Mutations in an antibody Fv modelled against Veg protein

The starting design was an antibody Fv set against one strand-rich face and the neighbouring loops of Veg protein from Eubacteriales. All structures and binding effects described here were computed, and none was measured in a laboratory.

Target sequence: MEKVKTIASIKNDIQRHVGEKVTLKANGGRKKILVNDGIIDSVYPSIFVIRLKNDTQRTVTYSYSDVLTKTVQLVFPARI

Starting design: VH: EVQLLESGGGLVQPGGSLRLSCAASGFTFSSYYMNWVRQAPGKGLEWVSSISSSGSSTYYADSVKGRFTISRDNSKNTLYLQMNSLRAEDTAVYYCAGGKYPYYMDVWGQGTTVTVSS VL: DIQMTQSPSSLSASVGDRVTITCRSSQRTDEHLNWYQQKPGKAPKLLIFVTDYLQSGVPSRFRGSGSETDFTLTISGLQPEDSATYYCQQYKNNIFTFGGGTKVEIK

Predicted complex (target, then binder):
């Protein structure tokens, strides 16, 4: 059986990548996919924060539920 | 205004001790990873030591291991470096520096000068 | 231990020039490679972090690139205020390693 993702497993996965690069893909409405690069900035009980590459003063916040429902998808770079 | 201000430098004989302090203001000090970096006269930058945001983890360059101790007091927004058994090669400007992530330093002090000489 | 070889050790260039500084690591890195600018008598200032992220307040003429062992800082359209010494810095296994520095002078 494929492993079922949970809020806890998503939080743990994101927490392991704090300070690391990430590509986020988010639904922008009207069938748009918005793609941004950033860094996992911080992790909180219900939410996490991404620092954006295109303006490193700017952050965006998502819930772990947003990841579970695939409202936002996170892609981490391959380790070399 | 984000600031780091070092103090405690001076002239000391070989084998002596000094304690450096770094006062932080204008940011959440307890969330920052902190470092000491030194620069000998006319030379490049050399990392000395680092401490995690909570103070639970400390790391040292091989050149200072066993002689220097990094510490922090988050209630006083202060970073410390206790330097024992000082040697001539420890002569440098000492910077405190830190950042939100452990791998870089986005805030720097102006430095304090340590001179180790007979 | 990790060694960082930075080249050139110095260079002289004119305002408006494109300047390239390279940093080579003796071991592979996972992009924890940063660039700092230091002017005489001043503390270093972070320019670029994690290879290619521009620090807030740094002019867009500065750009970082590279991967694995070879990394580059590029200044496109050199300005008089860019006269400084530049350092690369790697973070790996809780150890910080600086390059030897590159002094950039304006002709």
């Amino acid at each position: 059986m494929e492993k079922v993702k949970t809020i806890a497993s998503i939080k743990n996965d994101i927490q392991r990548h704090v300070g690391e690069k990430v590509t986020l893909k988010a639904n922008g409405g009207r069938k748009k996919i918005l793609v941004n690069d950033g860094i996992i900035d911080s992790v909180y009980p219900s939410i996490f924060v991404i620092r954006l590459k295109n303006d490193t003063q700017r952050t965006v916040t998502y819930s772990y539920s947003d990841v579970l429902t695939k409202t936002v998808q996170l892609v981490f770079p391959a380790r070399i | 205004e984000v600031q780091l201000l070092e103090s405690g430098g001076g002239l000391v004989q070989p084998g002596g001790s000094l304690r450096l302090s770094c006062a932080a203001s204008g940011f959440t000090f307890s969330s920052y990873y902190m470092n000491w970096v030194r620069q000998a006269p006319g030379k490049g930058l050399e990392w000395v030591s680092s401490i995690s945001s909570s103070g639970s983890s400390t790391y040292y360059a091989d050149s200072v291991k066993g002689r220097f101790t990094i510490s922090r007091d988050n209630s006083k927004n202060t970073l410390y470096l206790q330097m024992n058994s000082l040697r001539a090669e420890d002569t440098a400007v000492y910077y405190c520096a830190g950042g939100k992530y452990p791998y870089y330093m986005d805030v720097w002090g102006q430095g304090t000068t340590v001179t180790v000489s007979s | 231990d990790i060694q960082m070889t930075q080249s050139p050790s110095s260079l002289s260039a004119s305002v408006g020039d494109r300047v390239t500084i390279t940093c080579r690591s003796s071991q592979r890195t996972d992009e924890h490679l940063n660039w700092y600018q230091q002017k005489p008598g001043k503390a270093p200032k972070l320019l670029i972090f994690v290879t290619d992220y521009l620090q807030s307040g740094v002019p867009s003429r500065f750009r970082g690139s590279g991967s694995e062992t070879d990394f580059t800082l590029t200044i496109s359209g050199l300005q008089p205020e860019d006269s400084a010494t530049y350092y690369c810095q790697q973070y790996k296994n809780n150890i910080f390693t600086f390059g030897g520095g590159t002094k950039v002078e304006i002709k």

The prefixes H: and L: mark the binder's heavy and light chains, and unprefixed residues belong to the target. Numbering is sequential along each chain and follows no antibody scheme.

In CDR-H3, H:Lys100 formed a salt bridge with Asp41. H:Tyr101 lay against Gly19, Ile39 and Asp41 and hydrogen-bonded to Asp41 and Arg51, while H:Tyr103 rested on Gly19 and bonded to its backbone. In CDR-L1, L:Arg28 touched Ile80 and L:Glu31 paired with Lys21.

In CDR-L2, L:Val50 met Lys21, and L:Asp52 formed salt bridges with Lys21 and Lys53. L:Tyr53 lay against Lys21, Gly38, Ile39 and Lys53, with a hydrogen bond to the Gly38 backbone. L:Leu54 and L:Ser56 bonded to Thr56 and Gln57, respectively, and framework residue L:Phe49 touched Ile39. Each variant was built on and compared with the baseline, the best design up to that point.

(1) H:Tyr101 to Leu with L:Tyr53 to Trp was predicted to make the binder far worse at holding the target. No reliable pose emerged, so the new contacts were unknown. Leucine lacked the ring and hydroxyl that had engaged Ile39, Asp41 and Arg51, but its effect could not be separated from that of the tryptophan.

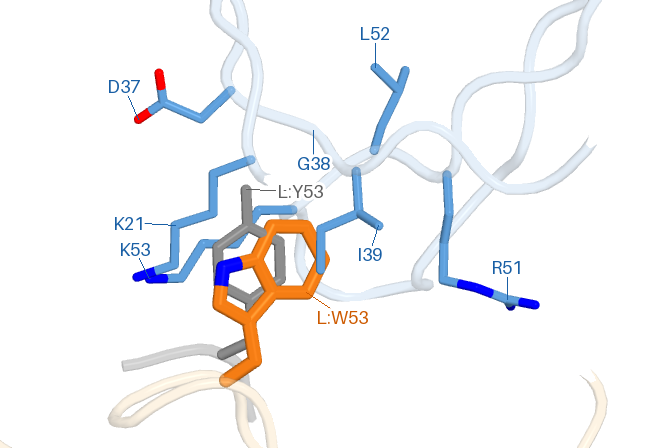
L:Tyr53 to Trp near Lys21, Gly38, Ile39 and Lys53, with the old side chain in gray, the new one in orange and target residues in blue. Dashes in these pictures mark polar contacts in a single prediction; only those that persist from model to model count as bonds in the text.

(2) The binder with H:Tyr101 to His and L:Tyr53 to Met was expected to bind far less avidly than the baseline. Its position on the target was uncertain. Histidine offered a smaller, more polar ring and methionine no ring, so both sides of Ile39 may have lost cover.

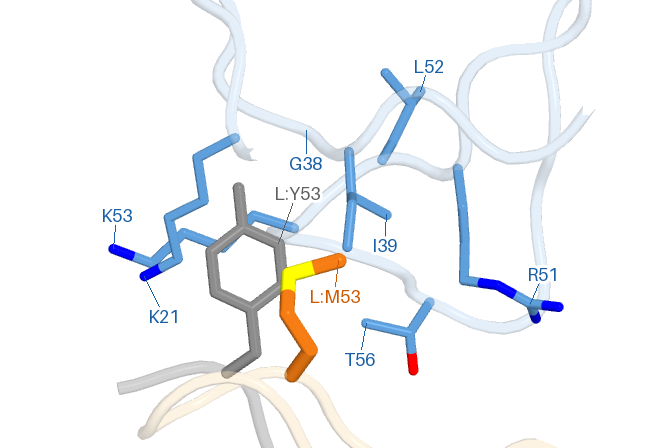
L:Tyr53 to Met near Lys21, Gly38, Ile39 and Lys53.

(3) L:Asp30 to Phe with L:Tyr53 to Asp was flagged for a large predicted affinity loss. The variant could not be placed reliably. L:Asp30 had made no steady contact, so suspicion fell on position 53, where a short carboxylate was a poor substitute for a ring spanning Gly38 and Ile39.

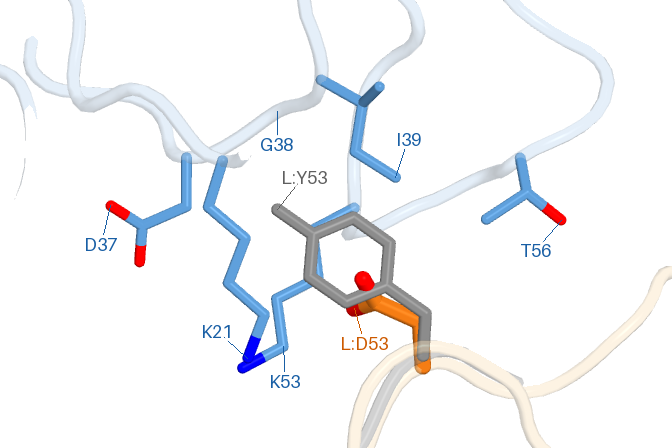
L:Tyr53 to Asp, overlaid on the baseline pose, near Lys21, Gly38, Ile39 and Lys53.

(4) According to the prediction, L:Asp30 to Glu with L:Val50 to Thr weakened the binder's hold. L:Glu30 also made no steady contact. L:Thr50 still touched Lys21 but lost the backbone hydrogen bond to it. The L:Glu31 salt bridge, the L:Ser56 hydrogen bond and the packing of H:Lys100 on Asp41 also disappeared, although L:Leu54 gained a backbone bond to Gln57. A looser grip around Lys21 may have explained the decline.

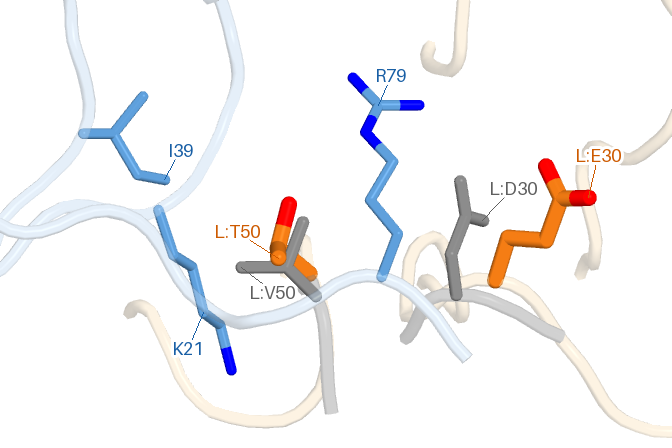
L:Val50 to Thr and L:Asp30 to Glu, with Lys21, Ile39 and Arg79.

(5) With L:Arg28 to Val and L:Asp30 to Gln, the binder was expected to bind about as avidly as the baseline, which was retained. Valine preserved the contact with Ile80, suggesting that it needed no positive charge. L:Gln30 touched Ile80 and bonded to its backbone, and L:His32 gained a hydrogen bond to Glu20. These extra contacts brought no clear benefit.

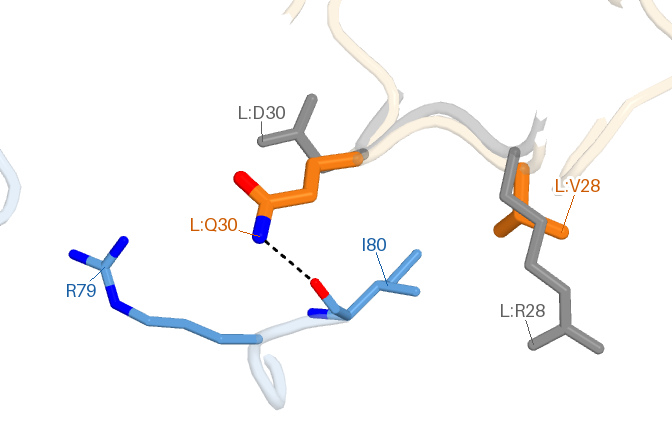
L:Asp30 to Gln and L:Arg28 to Val beside Arg79 and Ile80.

(6) H:Tyr103 to Val with L:Leu54 to Ile registered as a large loss of predicted affinity. No dependable pose was obtained. Valine could not reproduce the tyrosine's ring contact or side-chain hydrogen bonding at Gly19. L:Leu54 had bonded through its backbone, which isoleucine could in principle also do, making the heavy-chain mutation the likelier cause.

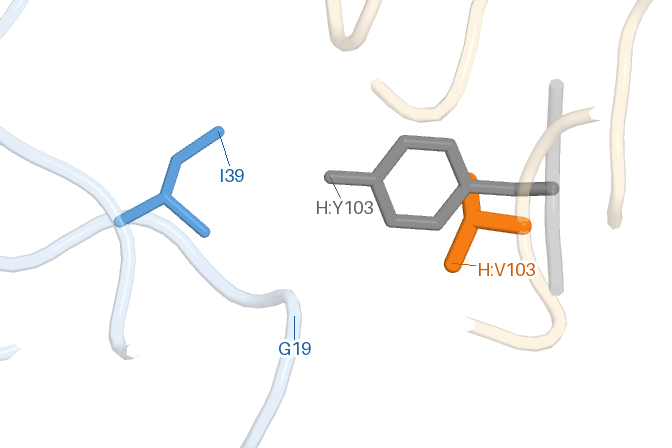
H:Tyr103 to Val near Gly19 and Ile39.

(7) H:Tyr101 to Gln with L:Tyr53 to Asp left the binder much worse at holding the target in the prediction. The complex had no well-defined arrangement. Both rings flanking Ile39 had become polar side chains, which probably suited that hydrophobic residue poorly.

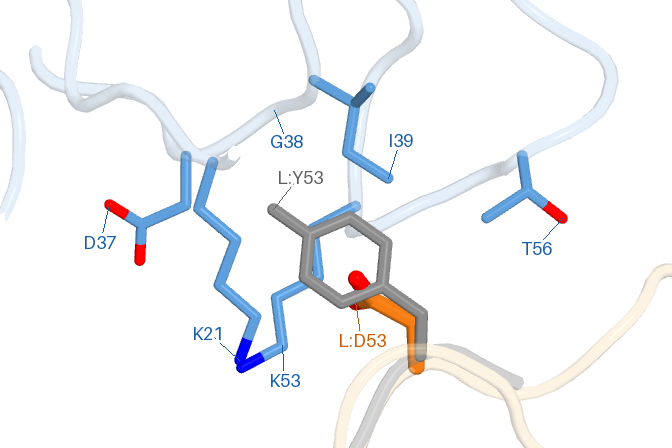
L:Tyr53 to Asp, superimposed on the baseline pose, with Lys21, Gly38, Ile39 and Lys53.

(8) The binder carrying H:Tyr101 to Ile and L:Tyr53 to Trp was predicted to bind far less avidly than the baseline. As in variant 1, an aliphatic residue at H:101 accompanied the tryptophan, and no pose could be trusted. A branched side chain may have fitted poorly where a flat ring had lain against Gly19.

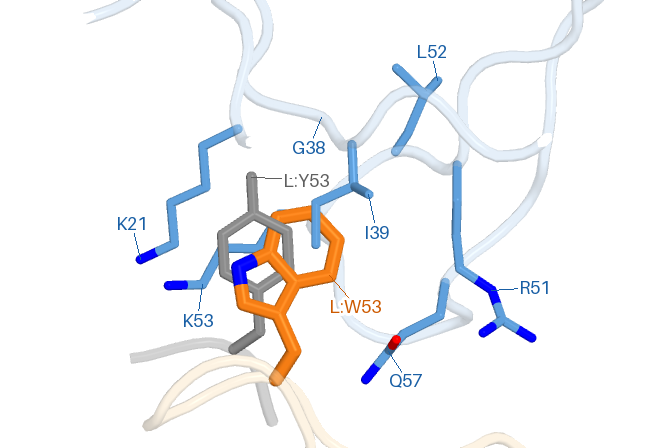
L:Tyr53 to Trp among Gly38, Ile39, Arg51, Lys53 and Gln57.

(9) H:Tyr101 to Glu with L:Leu54 to Pro drew a flag for a steep fall in predicted affinity. The pose was unresolved, and either mutation could have been responsible. Glutamate brought negative charge toward Asp41, while proline removed the backbone NH and constrained the loop where it had bonded to Thr56.

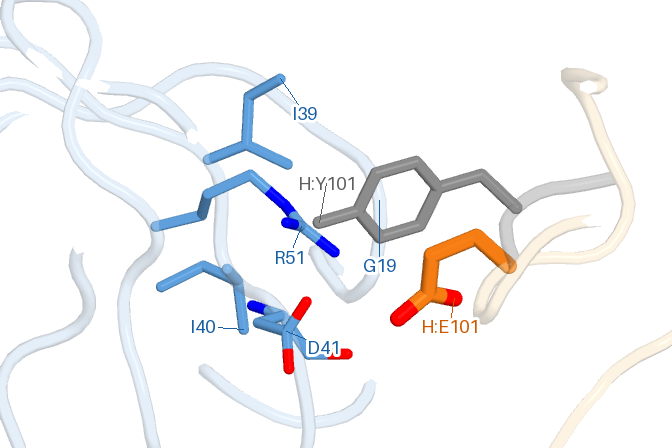
H:Tyr101 to Glu near Gly19, Ile39, Asp41 and Arg51.

(10) According to the prediction, H:Tyr103 to Arg with L:Asp30 to Gly greatly weakened the hold on the target. No reliable placement was found. Arginine put a flexible, charged chain where a ring had covered Gly19, and glycine may have loosened CDR-L1. Together with variant 6, this suggested a need for the tyrosine, although neither variant isolated it.

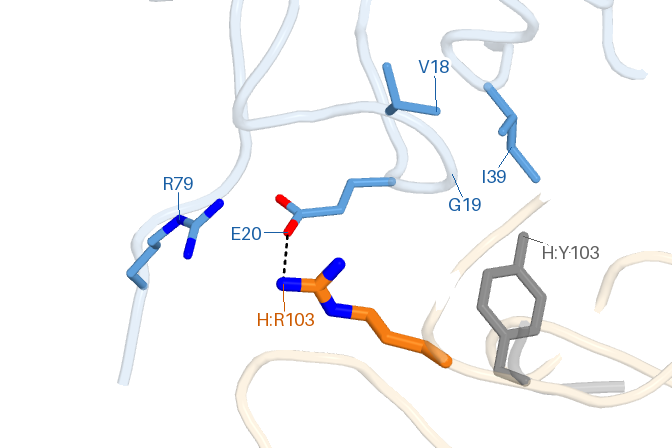
H:Tyr103 to Arg near Val18, Gly19, Glu20 and Ile39.

(11) The binder with H:Tyr101 to Gln and L:Arg28 to Trp was expected to bind less avidly than the baseline. L:Trp28 kept the Ile80 contact, but H:Gln101 made only a hydrogen bond to the Asp41 backbone. H:Lys100 lost its packing and salt bridge with Asp41, and H:Tyr103 its bond to Gly19. New contacts from L:His32 to Gly19, L:Val50 to Ile39 and L:Tyr53 to Thr56 did not compensate. The ring at H:101 thus appeared to support its CDR-H3 neighbours as well.

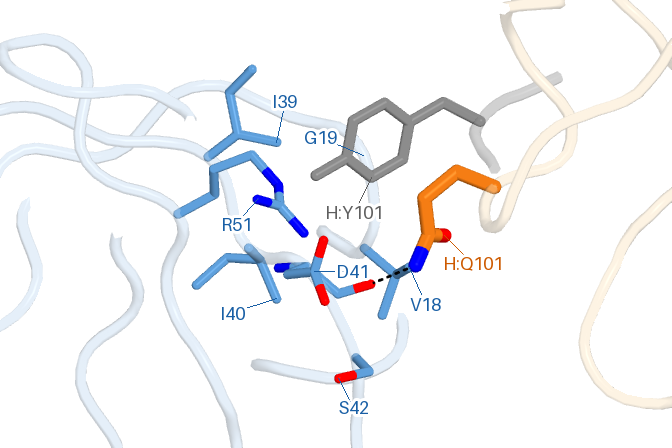
H:Tyr101 to Gln near Gly19, Ile39, Asp41 and Arg51.

(12) L:Glu31 to Tyr with L:His32 to Phe was flagged for a predicted affinity gain and became the baseline. L:Tyr31 gave up the salt bridge with Lys21 but lay against that residue and bonded to its backbone. L:Phe32 rested on Arg79, where histidine had made no steady contact, and L:Asp30 now touched Ile80 and bonded to its backbone. Aromatic rings can cover the long carbon chains of lysine and arginine, which plausibly outweighed the lost ion pair. The credit belonged to the two mutations jointly.

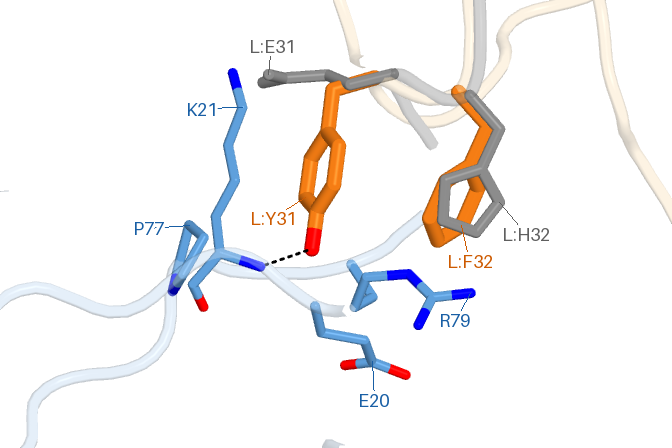
L:Glu31 to Tyr and L:His32 to Phe, with Glu20, Lys21, Pro77 and Arg79.

(13) H:Tyr101 to Leu with L:Tyr31 to Asp was predicted to make the binder far worse at holding the target. The variant had no dependable pose. In the new baseline, H:Tyr101 had touched Gly19 and bonded to Asp41, while L:Tyr31 had covered Lys21. Removing both rings probably weakened two parts of the interface at once.

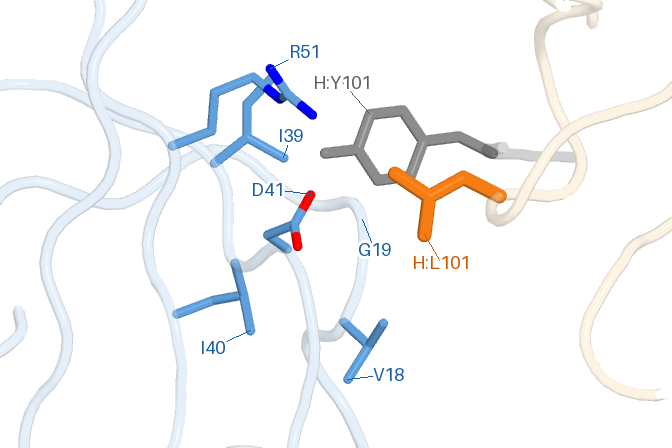
H:Tyr101 to Leu near Val18, Gly19, Ile39 and Asp41.

(14) The binder with H:Tyr101 to Phe and L:Tyr53 to Trp was expected to bind more avidly than the baseline, and replaced it. H:Phe101 lost the hydrogen bond to Asp41 but lay against Val18, Gly19, Ile39 and Asp41. L:Trp53 gave up the Lys21 contact and Gly38 hydrogen bond, kept its packing on Gly38, Ile39 and Lys53, and reached Arg51, Leu52 and Gln57. The backbone of L:Leu54 replaced L:Ser56 in bonding to Gln57. Broader ring contact apparently outweighed the two hydroxyls. This also pointed to the aliphatic residues at H:101 as the problem in variants 1 and 8, although CDR-L1 had changed since then.

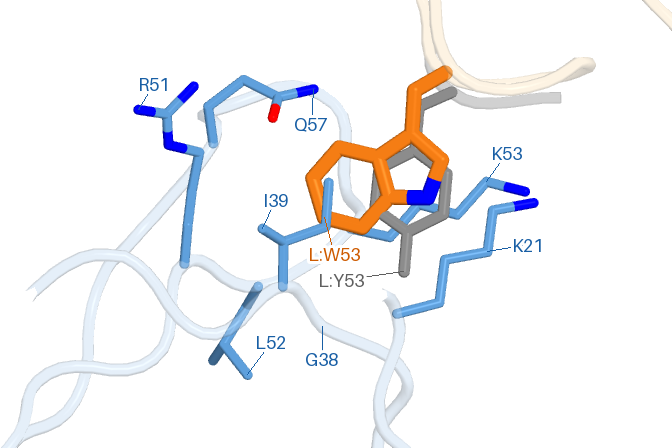
L:Tyr53 to Trp with Gly38, Ile39, Arg51, Leu52, Lys53 and Gln57.

(15) L:Tyr31 to Trp with L:Phe32 to His registered as a loss of predicted affinity. L:Trp31 kept the tyrosine's contacts with Lys21 and Pro77 and reached Arg79, but lost the bond to the Lys21 backbone. L:His32 no longer rested on Arg79. Both new residues bonded to Glu20, and H:Lys100 gained a bond to the Asp41 backbone. These additions seemed to be worth less than the interactions they replaced.

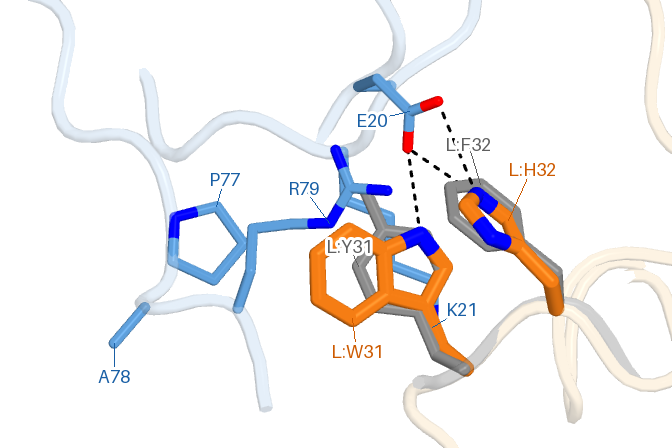
L:Tyr31 to Trp and L:Phe32 to His, with Glu20, Lys21, Pro77 and Arg79.

(16) According to the prediction, H:Phe101 to Leu with L:Val50 to Trp made the binder much worse at holding the target. Its placement was unreliable. Leucine again removed the ring over Gly19 and Ile39, and tryptophan may have been too bulky where valine had sat against Lys21.

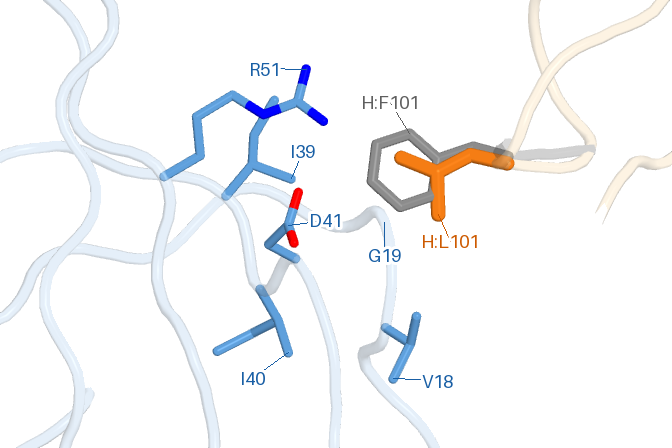
H:Phe101 to Leu, overlaid on the baseline pose, near Val18, Gly19, Ile39 and Asp41.

(17) With H:Phe101 to Gly and L:Arg28 to Gly, the binder was expected to bind far less avidly than the baseline. No settled pose emerged. The side chains covering the Gly19 patch and Ile80 were both gone. Since L:28 had kept its contact as valine or tryptophan, H:101 seemed the more sensitive site, although added loop flexibility could also have contributed.

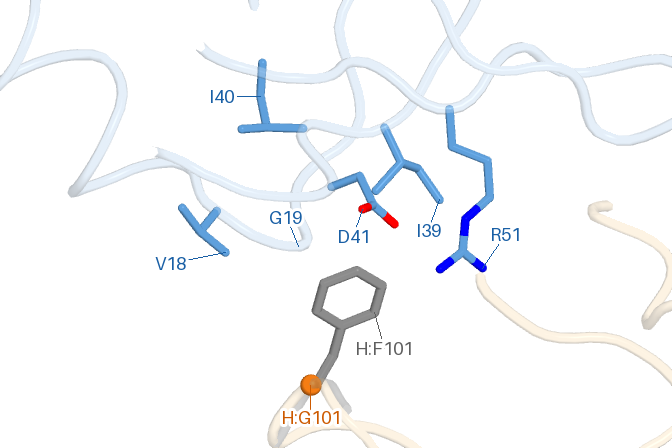
H:Phe101 to Gly, superimposed on the baseline pose, near Val18, Gly19, Ile39 and Asp41.

(18) H:Lys100 to His with L:Tyr31 to Asp was flagged for a predicted affinity loss. H:His100 touched Asp41 and bonded to its backbone, but lacked the lysine's salt bridge and its hydrogen bond to Ser42. L:Asp31 touched Lys21 and formed a salt bridge with it, while losing the backbone bond and the Pro77 contact. L:Arg28 and L:Asp30 lost their packing on Ile80, and L:Asp30 also on Arg79, although H:Phe101 reached Arg51. Both Asp41 and the target's C-terminal end therefore appeared less well held.

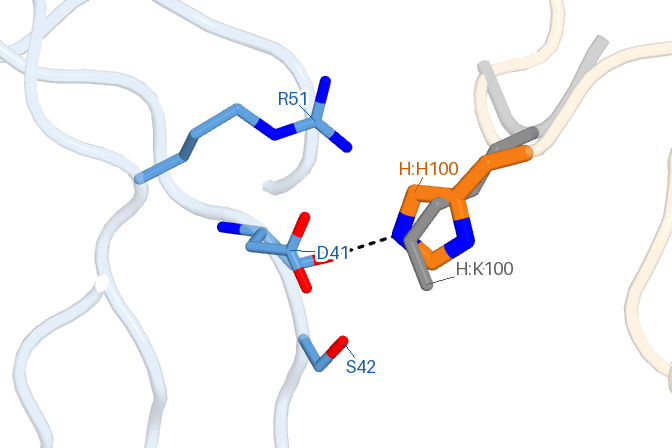
H:Lys100 to His beside Asp41, Ser42 and Arg51.

Variant 14 was the best design overall, with a confidently modelled interface and predicted binding far better than that of the starting design. It carried L:Glu31 to Tyr, L:His32 to Phe, H:Tyr101 to Phe and L:Tyr53 to Trp.

Final design: VH: EVQLLESGGGLVQPGGSLRLSCAASGFTFSSYYMNWVRQAPGKGLEWVSSISSSGSSTYYADSVKGRFTISRDNSKNTLYLQMNSLRAEDTAVYYCAGGKFPYYMDVWGQGTTVTVSS VL: DIQMTQSPSSLSASVGDRVTITCRSSQRTDYFLNWYQQKPGKAPKLLIFVTDWLQSGVPSRFRGSGSETDFTLTISGLQPEDSATYYCQQYKNNIFTFGGGTKVEIK

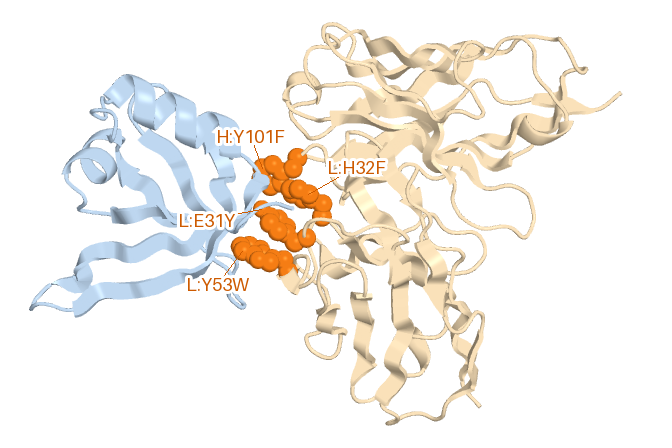
The final complex, with the target in pale blue, the binder in pale orange and side chains that differ from the start as orange spheres.

The predictions favored aromatic cover on both sides of Ile39: phenylalanine at H:101 over Val18 and Gly19, together with tryptophan at L:53 reaching from Gly38 to Gln57. They also favored tyrosine at L:31 against Lys21 and its backbone, paired with phenylalanine at L:32 on Arg79. The best design retained H:Tyr103 on Gly19, the compact L:Val50 at Lys21, and complementary charges from H:Lys100 to Asp41, L:Asp52 to Lys21 and Lys53, and L:Asp30 to Arg79. Positions L:28 and L:30 appeared to allow some variation.

The predictions argued against aliphatic, small or strongly polar residues at H:101, losing the ring at L:53 or H:103, and trading L:Tyr31 for a short acid. Because every variant carried two mutations, these preferences were inferred from combinations. Overall, the models favored rings lying across this face of the target, with a few matched charges around them, over additional hydrogen bonds alone.